# Designing a nanobody against HMA5

The starting design is a 119-residue nanobody that sits across strands and loops of the probable copper-transporting ATPase HMA5.

Target sequence, possibly a single domain: MAAMGGSGSSHRLGRASLVGKYLEVLAKGKTSDAIAKLMNLTPDTAILLTLDSEGNVVGEEEIDSRLIQKNDVIKIIPSAKVASDGLVIWGQSHVNESMITGEARPVAKRKGDTVIGGTMNENGVACTRQL

Starting nanobody: QVQLQESGGGLVQAGGSLRLSCAASGSISNLAVMGWYRQAPGKLRELVAAITSSGSTDYADSVKGRFTISRDNAKNTVYLQMNSLKAEDTAVYYCNAARFTRDEDYDYWGQGTQVTVSS

Folding the sequences together gives this model.
């Protein structure tokens, strides 16, 4: 008798969850070269926080980075590419800016600091207001 | 004005669990993000976990799988369930919250609660 640990996955049609799961699996099991390749093939996207007039988060969705507008609030999660220039308004992280500055040491970012589009967020979470 | 009050810290053996609570009070409408930071002696404060008012969560890699953040919007209270605690988790844990407006973005901090993990 063969016993298989089958996972009963449901097909919830959240567009972002399929892409996110694919990237997560590959990033966990891949060499640094393979991870760099996947990042180059992944469409540039951002996590938009939608706020109502009272400041409540009423939506969170992954959008094409070309749809980002000034003053949008973008959440940057671990290992995500910074989609566009922004001002950190909450949270804290370290960002790899070597593609811009040549400096290999990640740069600390906290409220009031600027993040640069095209750089790579490392282990933290931040919310940014787009410039 | 918003005040954040943490509770639930203490001394625990490695491998044990603690649950932190942080209640927000004052002139609150809604807080877009709430979370937990921690600071160990001689180290910089680091984000541990965050949760939005819509319930989306994010964690630092060092705690993923061991810690769970949750939020009760009706009570404006955020919780941090900490399981499988390690000596490296010893720190002062701070509750933090953010409110975003068109004019200005605000953050608020609790006073902190000590978590000590003995080995």
């Amino acid at each position: 008798m063969a016993a298989m640990g089958g996972s009963g996955s449901s097909h919830r049609l959240g567009r972002a969850s399929l892409v996110g799961k694919y990237l997560e699996v590959l990033a966990k099991g891949k060499t640094s070269d393979a991870i760099a390749k996947l990042m180059n093939l992944t469409p540039d996207t951002a996590i938009l926080l939608t706020l109502d007039s009272e400041g409540n988060v009423v939506g969170e969705e992954e959008i094409d980075s070309r749809l980002i507008q000034k003053n949008d609030v973008i959440k940057i999660i671990p290992s995500a590419k910074v989609a566009s220039d922004g001002l950190v308004i909450w949270g804290q992280s370290h960002v790899n800016e070597s593609m811009i500055t040549g400096e290999a040491r990640p740069v600390a970012k906290r409220k009031g600091d600027t993040v640069i589009g095209g750089t790579m967020n490392e282990n933290g979470v931040a919310c940014t207001r787009q410039l | 004005q918003v005040q954040l009050q943490e509770s639930g810290g203490g001394l625990v053996q490695a491998g044990g669990s603690l649950r932190l609570s942080c209640a927000a009070s004052g002139s609150i409408s809604n807080l877009a993000v709430m979370g937990w930071y921690r600071q160990a002696p001689g180290k910089l404060r680091e984000l541990v976990a965050a949760i939005t008012s819509s319930g989306s969560t994010d964690y630092a890699d060092s705690v993923k799988g061991r810690f769970t953040i949750s939020r009760d919007n009706a009570k404006n209270t955020v919780y941090l369930q900490m399981n499988s605690l390690k000596a490296e988790d010893t720190a002062v844990y701070y509750c933090n919250a953010a409110r975003f407006t068109r004019d200005e973005d605000y953050d608020y901090w609790g006073q902190g609660t000590q978590v000590t993990v003995s080995s």

Numbering runs sequentially along each chain rather than by an antibody scheme. Binder residues Val33, Leu47, Ala50, Asn96, Ala98 and Phe100 surround target Trp90. The CDR1 loop reaches target Asn56, CDR2 meets Val57, Glu60 and Lys75, and CDR3 forms salt bridges with Lys111 and Arg129. All structures and binding effects here are computed, not measured.

Each variant is compared with the parent sequence, the best design so far.

## S56Y

Q: Binder Ser56 hydrogen-bonds to target Glu60 and Lys75. What does tyrosine do here?

A: It is predicted to improve binding greatly, and this variant becomes the parent sequence. Tyr56 lies against target Ile77, Pro78 and Val125. The nanobody shifts, gaining CDR1 contacts and losing some framework contacts. The ring may suit this nonpolar patch, though the repositioning could matter as much.

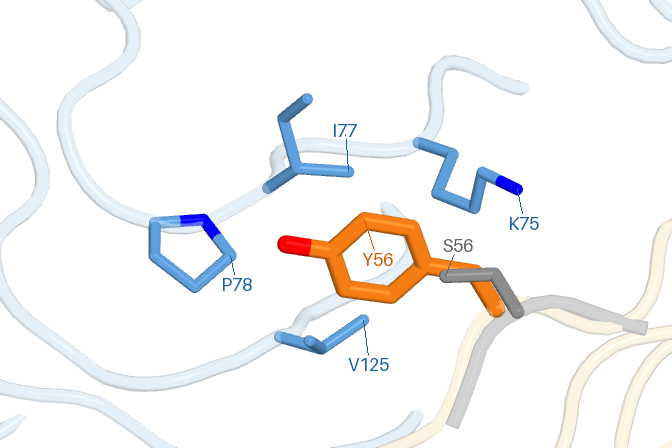
S56Y near target Lys75, Ile77, Pro78 and Val125, with the old side chain gray, the new one orange and target residues blue. The close-ups each come from a single predicted structure, whose polar contacts are dashed; the text follows the consensus of the predictions, so the two can differ.

## S29A+L31E+A32V

Q: Binder Ser29 hydrogen-bonds to target Asn56, while Leu31 grazes target Val57 and Ala32 grazes Leu49 and Val57. What if all three change?

A: The variant is predicted to impair binding severely and is dropped. It has no reliable pose, so contacts cannot explain the result.

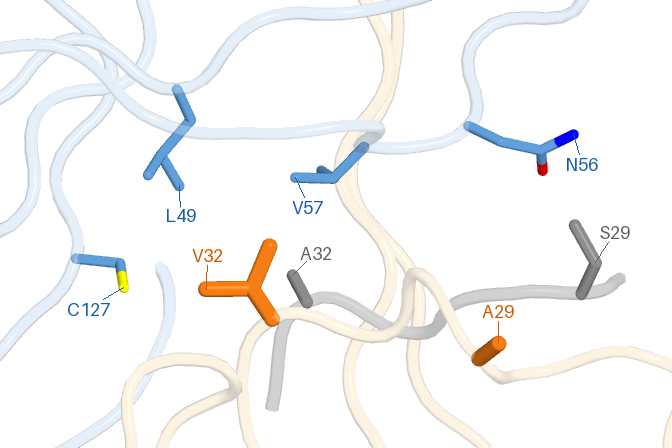
A32V and S29A beside target Leu49, Asn56, Val57 and Cys127.

## D105Y

Q: Binder Asp105 touches target Ile89 and forms a salt bridge with Arg129. How does tyrosine compare?

A: It is predicted to destabilize the complex greatly, so aspartate stays. The variant's placement is uncertain, but replacing a charge partner for arginine with a bulky neutral ring is a plausible cause.

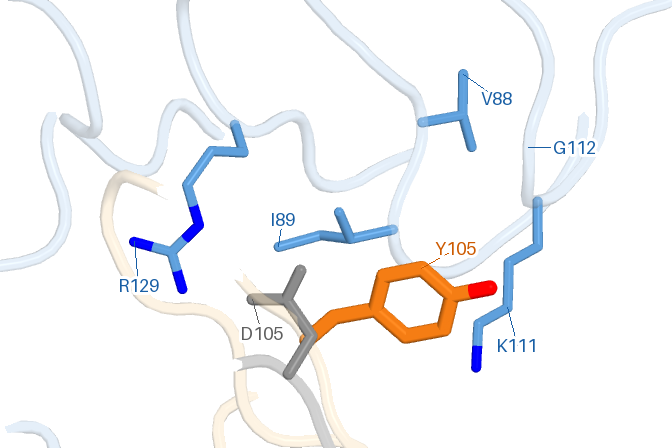
D105Y overlaid on the earlier pose, near target Ile89, Lys111 and Arg129.

## V33I

Q: Binder Val33 rests against target Trp90. What follows from isoleucine?

A: This change is predicted to improve binding and joins the parent sequence. Ile33 still meets Trp90, and its extra carbon may fill the space beside the ring better. The pose also shifts: binder Asn30 gains contact with target Glu54, while binder Ile28 and Ser29 lose contacts with Asn56.

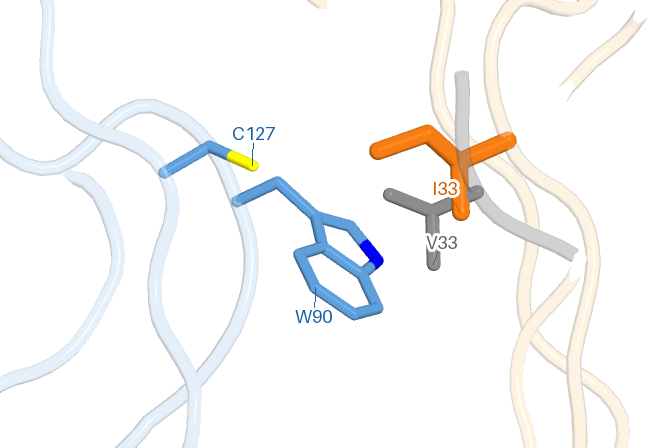
V33I beside target Trp90 and Cys127.

## N30S+I33P+Y56G

Q: Binder Asn30 contacts target Glu54, Ile33 meets Trp90, and Tyr56 now lies against Gly59 and Glu60. How do serine, proline and glycine fare?

A: Together they are predicted to impair binding and are not kept. In a shifted pose, Ser30 has no lasting contact, Pro33 still meets Trp90, and Gly56 only brushes target Val125. Lost packing or altered loop flexibility could be responsible.

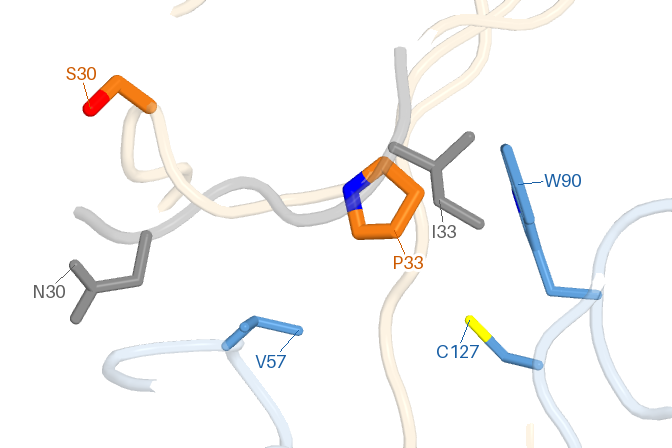
I33P and N30S with target Val57, Trp90 and Cys127.

## I33P+Y56I+F100S

Q: Binder Ile33 touches target Trp90, Tyr56 touches Gly59 and Glu60, and Phe100 touches Leu51, Ile89 and Trp90. What does replacing them do?

A: The combination is predicted to destabilize the complex severely and is discarded. No dependable pose emerges. Removing two aromatic rings may be costly, but no single change can be blamed.

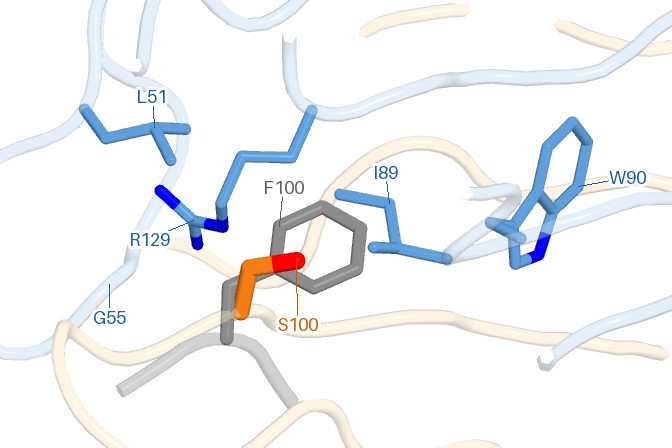
F100S among target Leu51, Gly55, Ile89, Trp90 and Arg129.

## A32M+S54P+D58V

Q: Binder Ala32 grazes target Gly55 and Val57, Ser54 hydrogen-bonds to the Val57 backbone, and Asp58 pairs with Lys75. What happens when these change together?

A: They are predicted to impair binding greatly, leaving the parent sequence unchanged. The pose is unresolved. Proline lacks serine's hydroxyl and backbone NH, and valine cannot form a salt bridge, so several causes are possible.

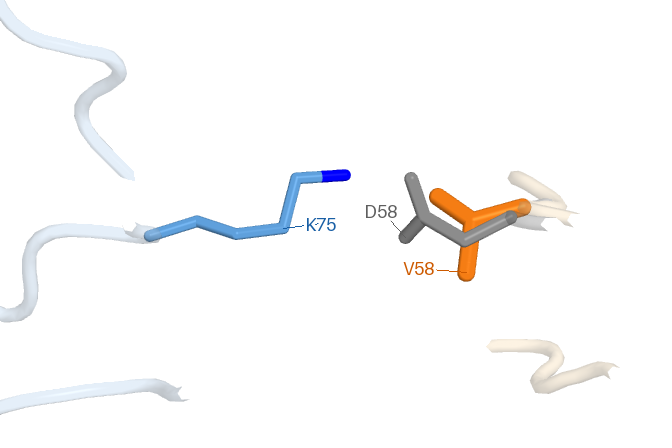
D58V overlaid on the earlier pose beside target Lys75.

## Y56S+E104D+D107E

Q: Binder Tyr56 lies against target Gly59 and Glu60, Glu104 has no consistent partner, and Asp107 touches target Lys111. What comes of restoring serine and exchanging the acids?

A: The set is predicted to stabilize the complex, and all three changes carry forward. Ser56 hydrogen-bonds to Glu60, Asp104 remains unengaged, and Glu107 reaches target Trp90 as well as Lys111. The polar bond and glutamate's longer reach may both help, but their effects are not separated.

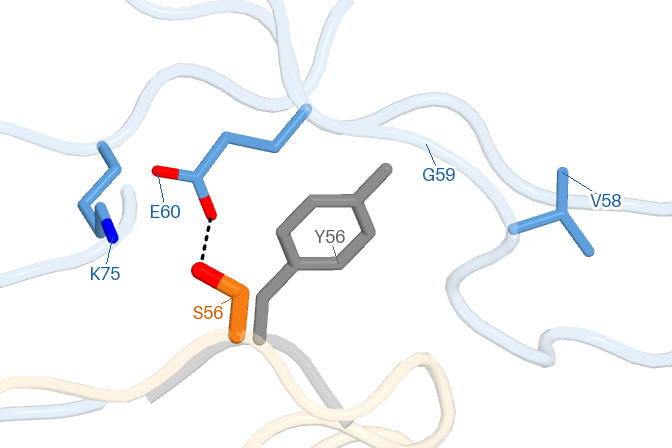
Y56S near target Val58, Gly59, Glu60 and Lys75.

## F100S

Q: Binder Phe100 nestles against target Leu51, Ile89 and Trp90. What does serine do on its own?

A: It is predicted to impair binding severely, so phenylalanine remains. Ser100 only skims target Leu51, Gly55, Ile89 and Arg129. A small polar side chain probably leaves this hydrophobic patch poorly covered, despite new framework contacts elsewhere.

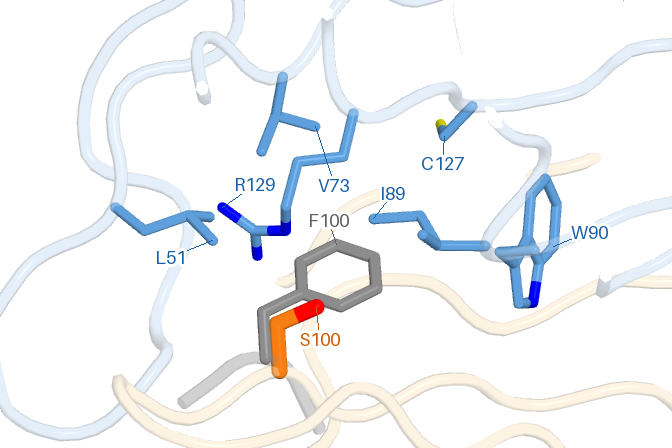
F100S with target Leu51, Val73, Ile89, Trp90, Cys127 and Arg129.

## S53F

Q: Binder Ser53 hydrogen-bonds to the backbone of target Val57. How does phenylalanine fare?

A: Predicted to destabilize the complex, this change is set aside. Phe53 leans on target Asn56, which loses its hydrogen bond to binder Asn30. The new packing apparently cannot make up for the lost bonds.

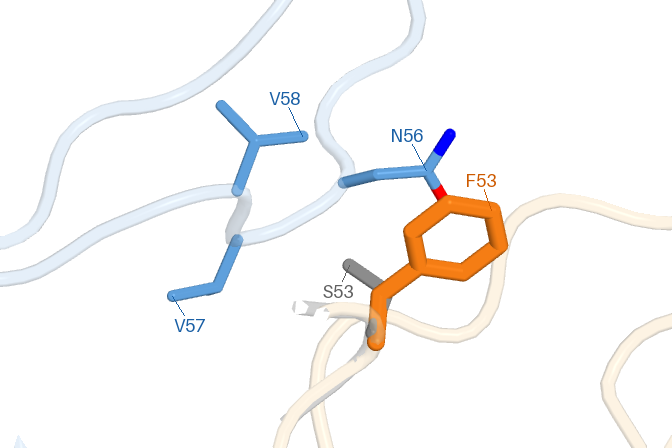
S53F beside target Asn56, Val57 and Val58.

## N30S

Q: Binder Asn30 lies against target Glu54 and Asn56, hydrogen-bonding to both. What if it becomes serine?

A: Predicted binding is essentially unchanged, and the parent sequence keeps asparagine. Ser30 still bonds to the Glu54 backbone and to Asn56, suggesting that these bonds matter more than the extra packing.

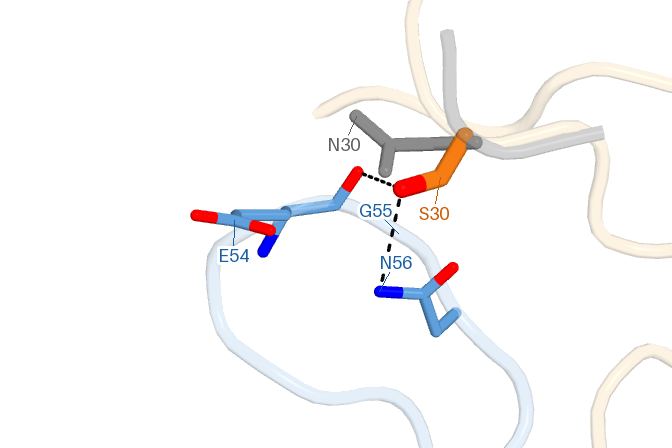
N30S near target Glu54, Gly55 and Asn56.

## S53A

Q: What happens when alanine replaces binder Ser53, which bonds to the target's Val57 backbone?

A: The change is predicted to impair binding greatly and is rejected. Ala53 makes only faint contact with Val57, and binder Asn30 again loses its bond to target Asn56. Since alanine is serine without the hydroxyl, that group is probably important.

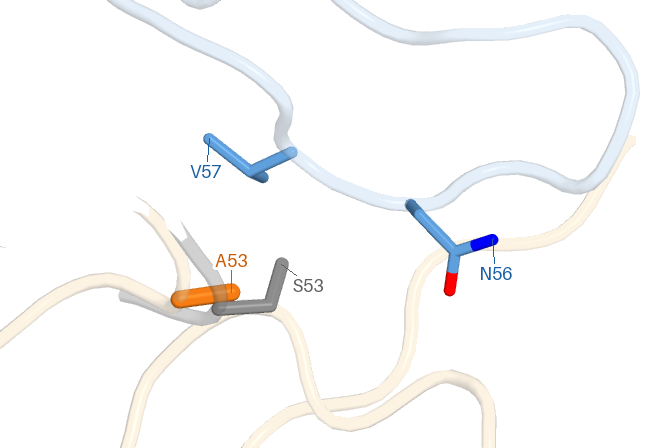
S53A with target Asn56 and Val57.

## F100Y

Q: Binder Phe100 contacts target Leu51, Ile89 and Trp90. What does adding a hydroxyl do?

A: Tyrosine is predicted to destabilize the complex severely and is not adopted. Tyr100 keeps Leu51 and Ile89 but loses its packing against Trp90. The hydroxyl may fit poorly in these nonpolar surroundings and displace the ring.

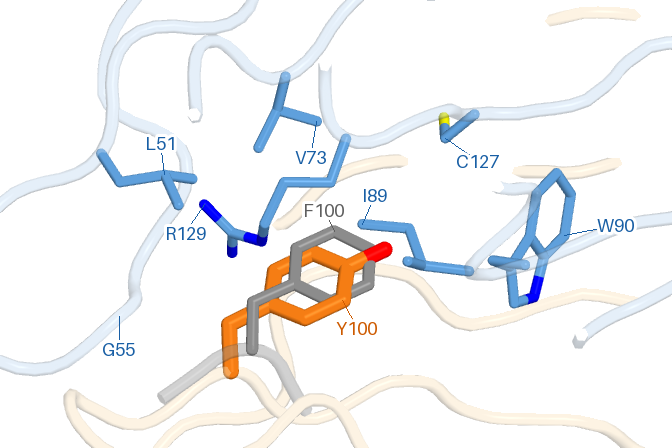
F100Y among target Leu51, Val73, Ile89, Trp90 and Cys127.

## S53K

Q: How does lysine compare with binder Ser53, the hydrogen-bond partner of target Val57?

A: It is predicted to impair binding greatly, so serine stays. Lys53 touches and hydrogen-bonds to target Asn56, while binder Asn30 loses its own bond there. The long side chain seems unable to reproduce serine's short link to the backbone.

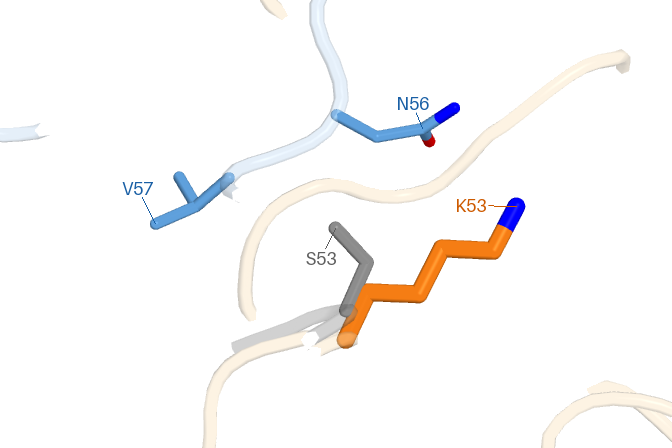
S53K beside target Asn56 and Val57.

## D58N

Q: Binder Asp58 forms a salt bridge with target Lys75. What follows from neutral asparagine?

A: The complex's predicted stability stays about the same, and aspartate is retained. Asn58 touches and hydrogen-bonds to Lys75, suggesting that a polar partner suffices without a charge.

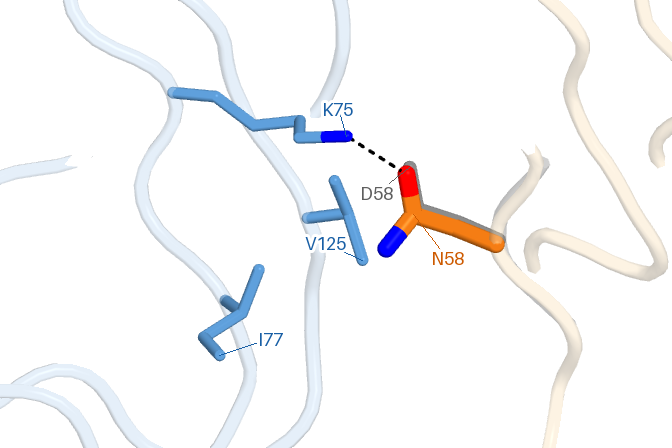
D58N near target Lys75, Ile77 and Val125.

## The resulting design

The best design carries V33I+E104D+D107E, with binder position 56 back at serine. It is predicted to bind far better than the start, and its interface is modelled with confidence.

Final nanobody: QVQLQESGGGLVQAGGSLRLSCAASGSISNLAIMGWYRQAPGKLRELVAAITSSGSTDYADSVKGRFTISRDNAKNTVYLQMNSLKAEDTAVYYCNAARFTRDDDYEYWGQGTQVTVSS

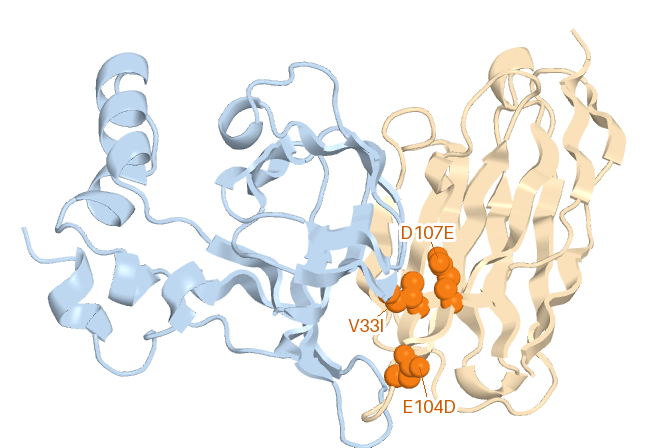
The final complex, with the target pale blue, the binder pale orange and side chains that differ from the start as orange spheres.

## What this target wants

The predictions favor a hydrophobic center around target Trp90, with isoleucine at binder position 33 and phenylalanine at 100. Binder Leu47, Ala50, Asn96 and Ala98 also contact Trp90, though they are never varied.

Around this center, they favor well-placed polar groups on the binder: Ser53 for the target's Val57 backbone and Asp105 for its Arg129. Binder position 30 accepts asparagine or serine, and 58 accepts aspartate or asparagine. Glu107 is supported only as part of a combination, and both tyrosine and serine at 56 appear in favored variants.

The predictions argue against serine or tyrosine at binder position 100, tyrosine at 105, and alanine, phenylalanine or lysine at 53. Even a single hydroxyl, added at 100 or removed at 53, is predicted to impair binding greatly.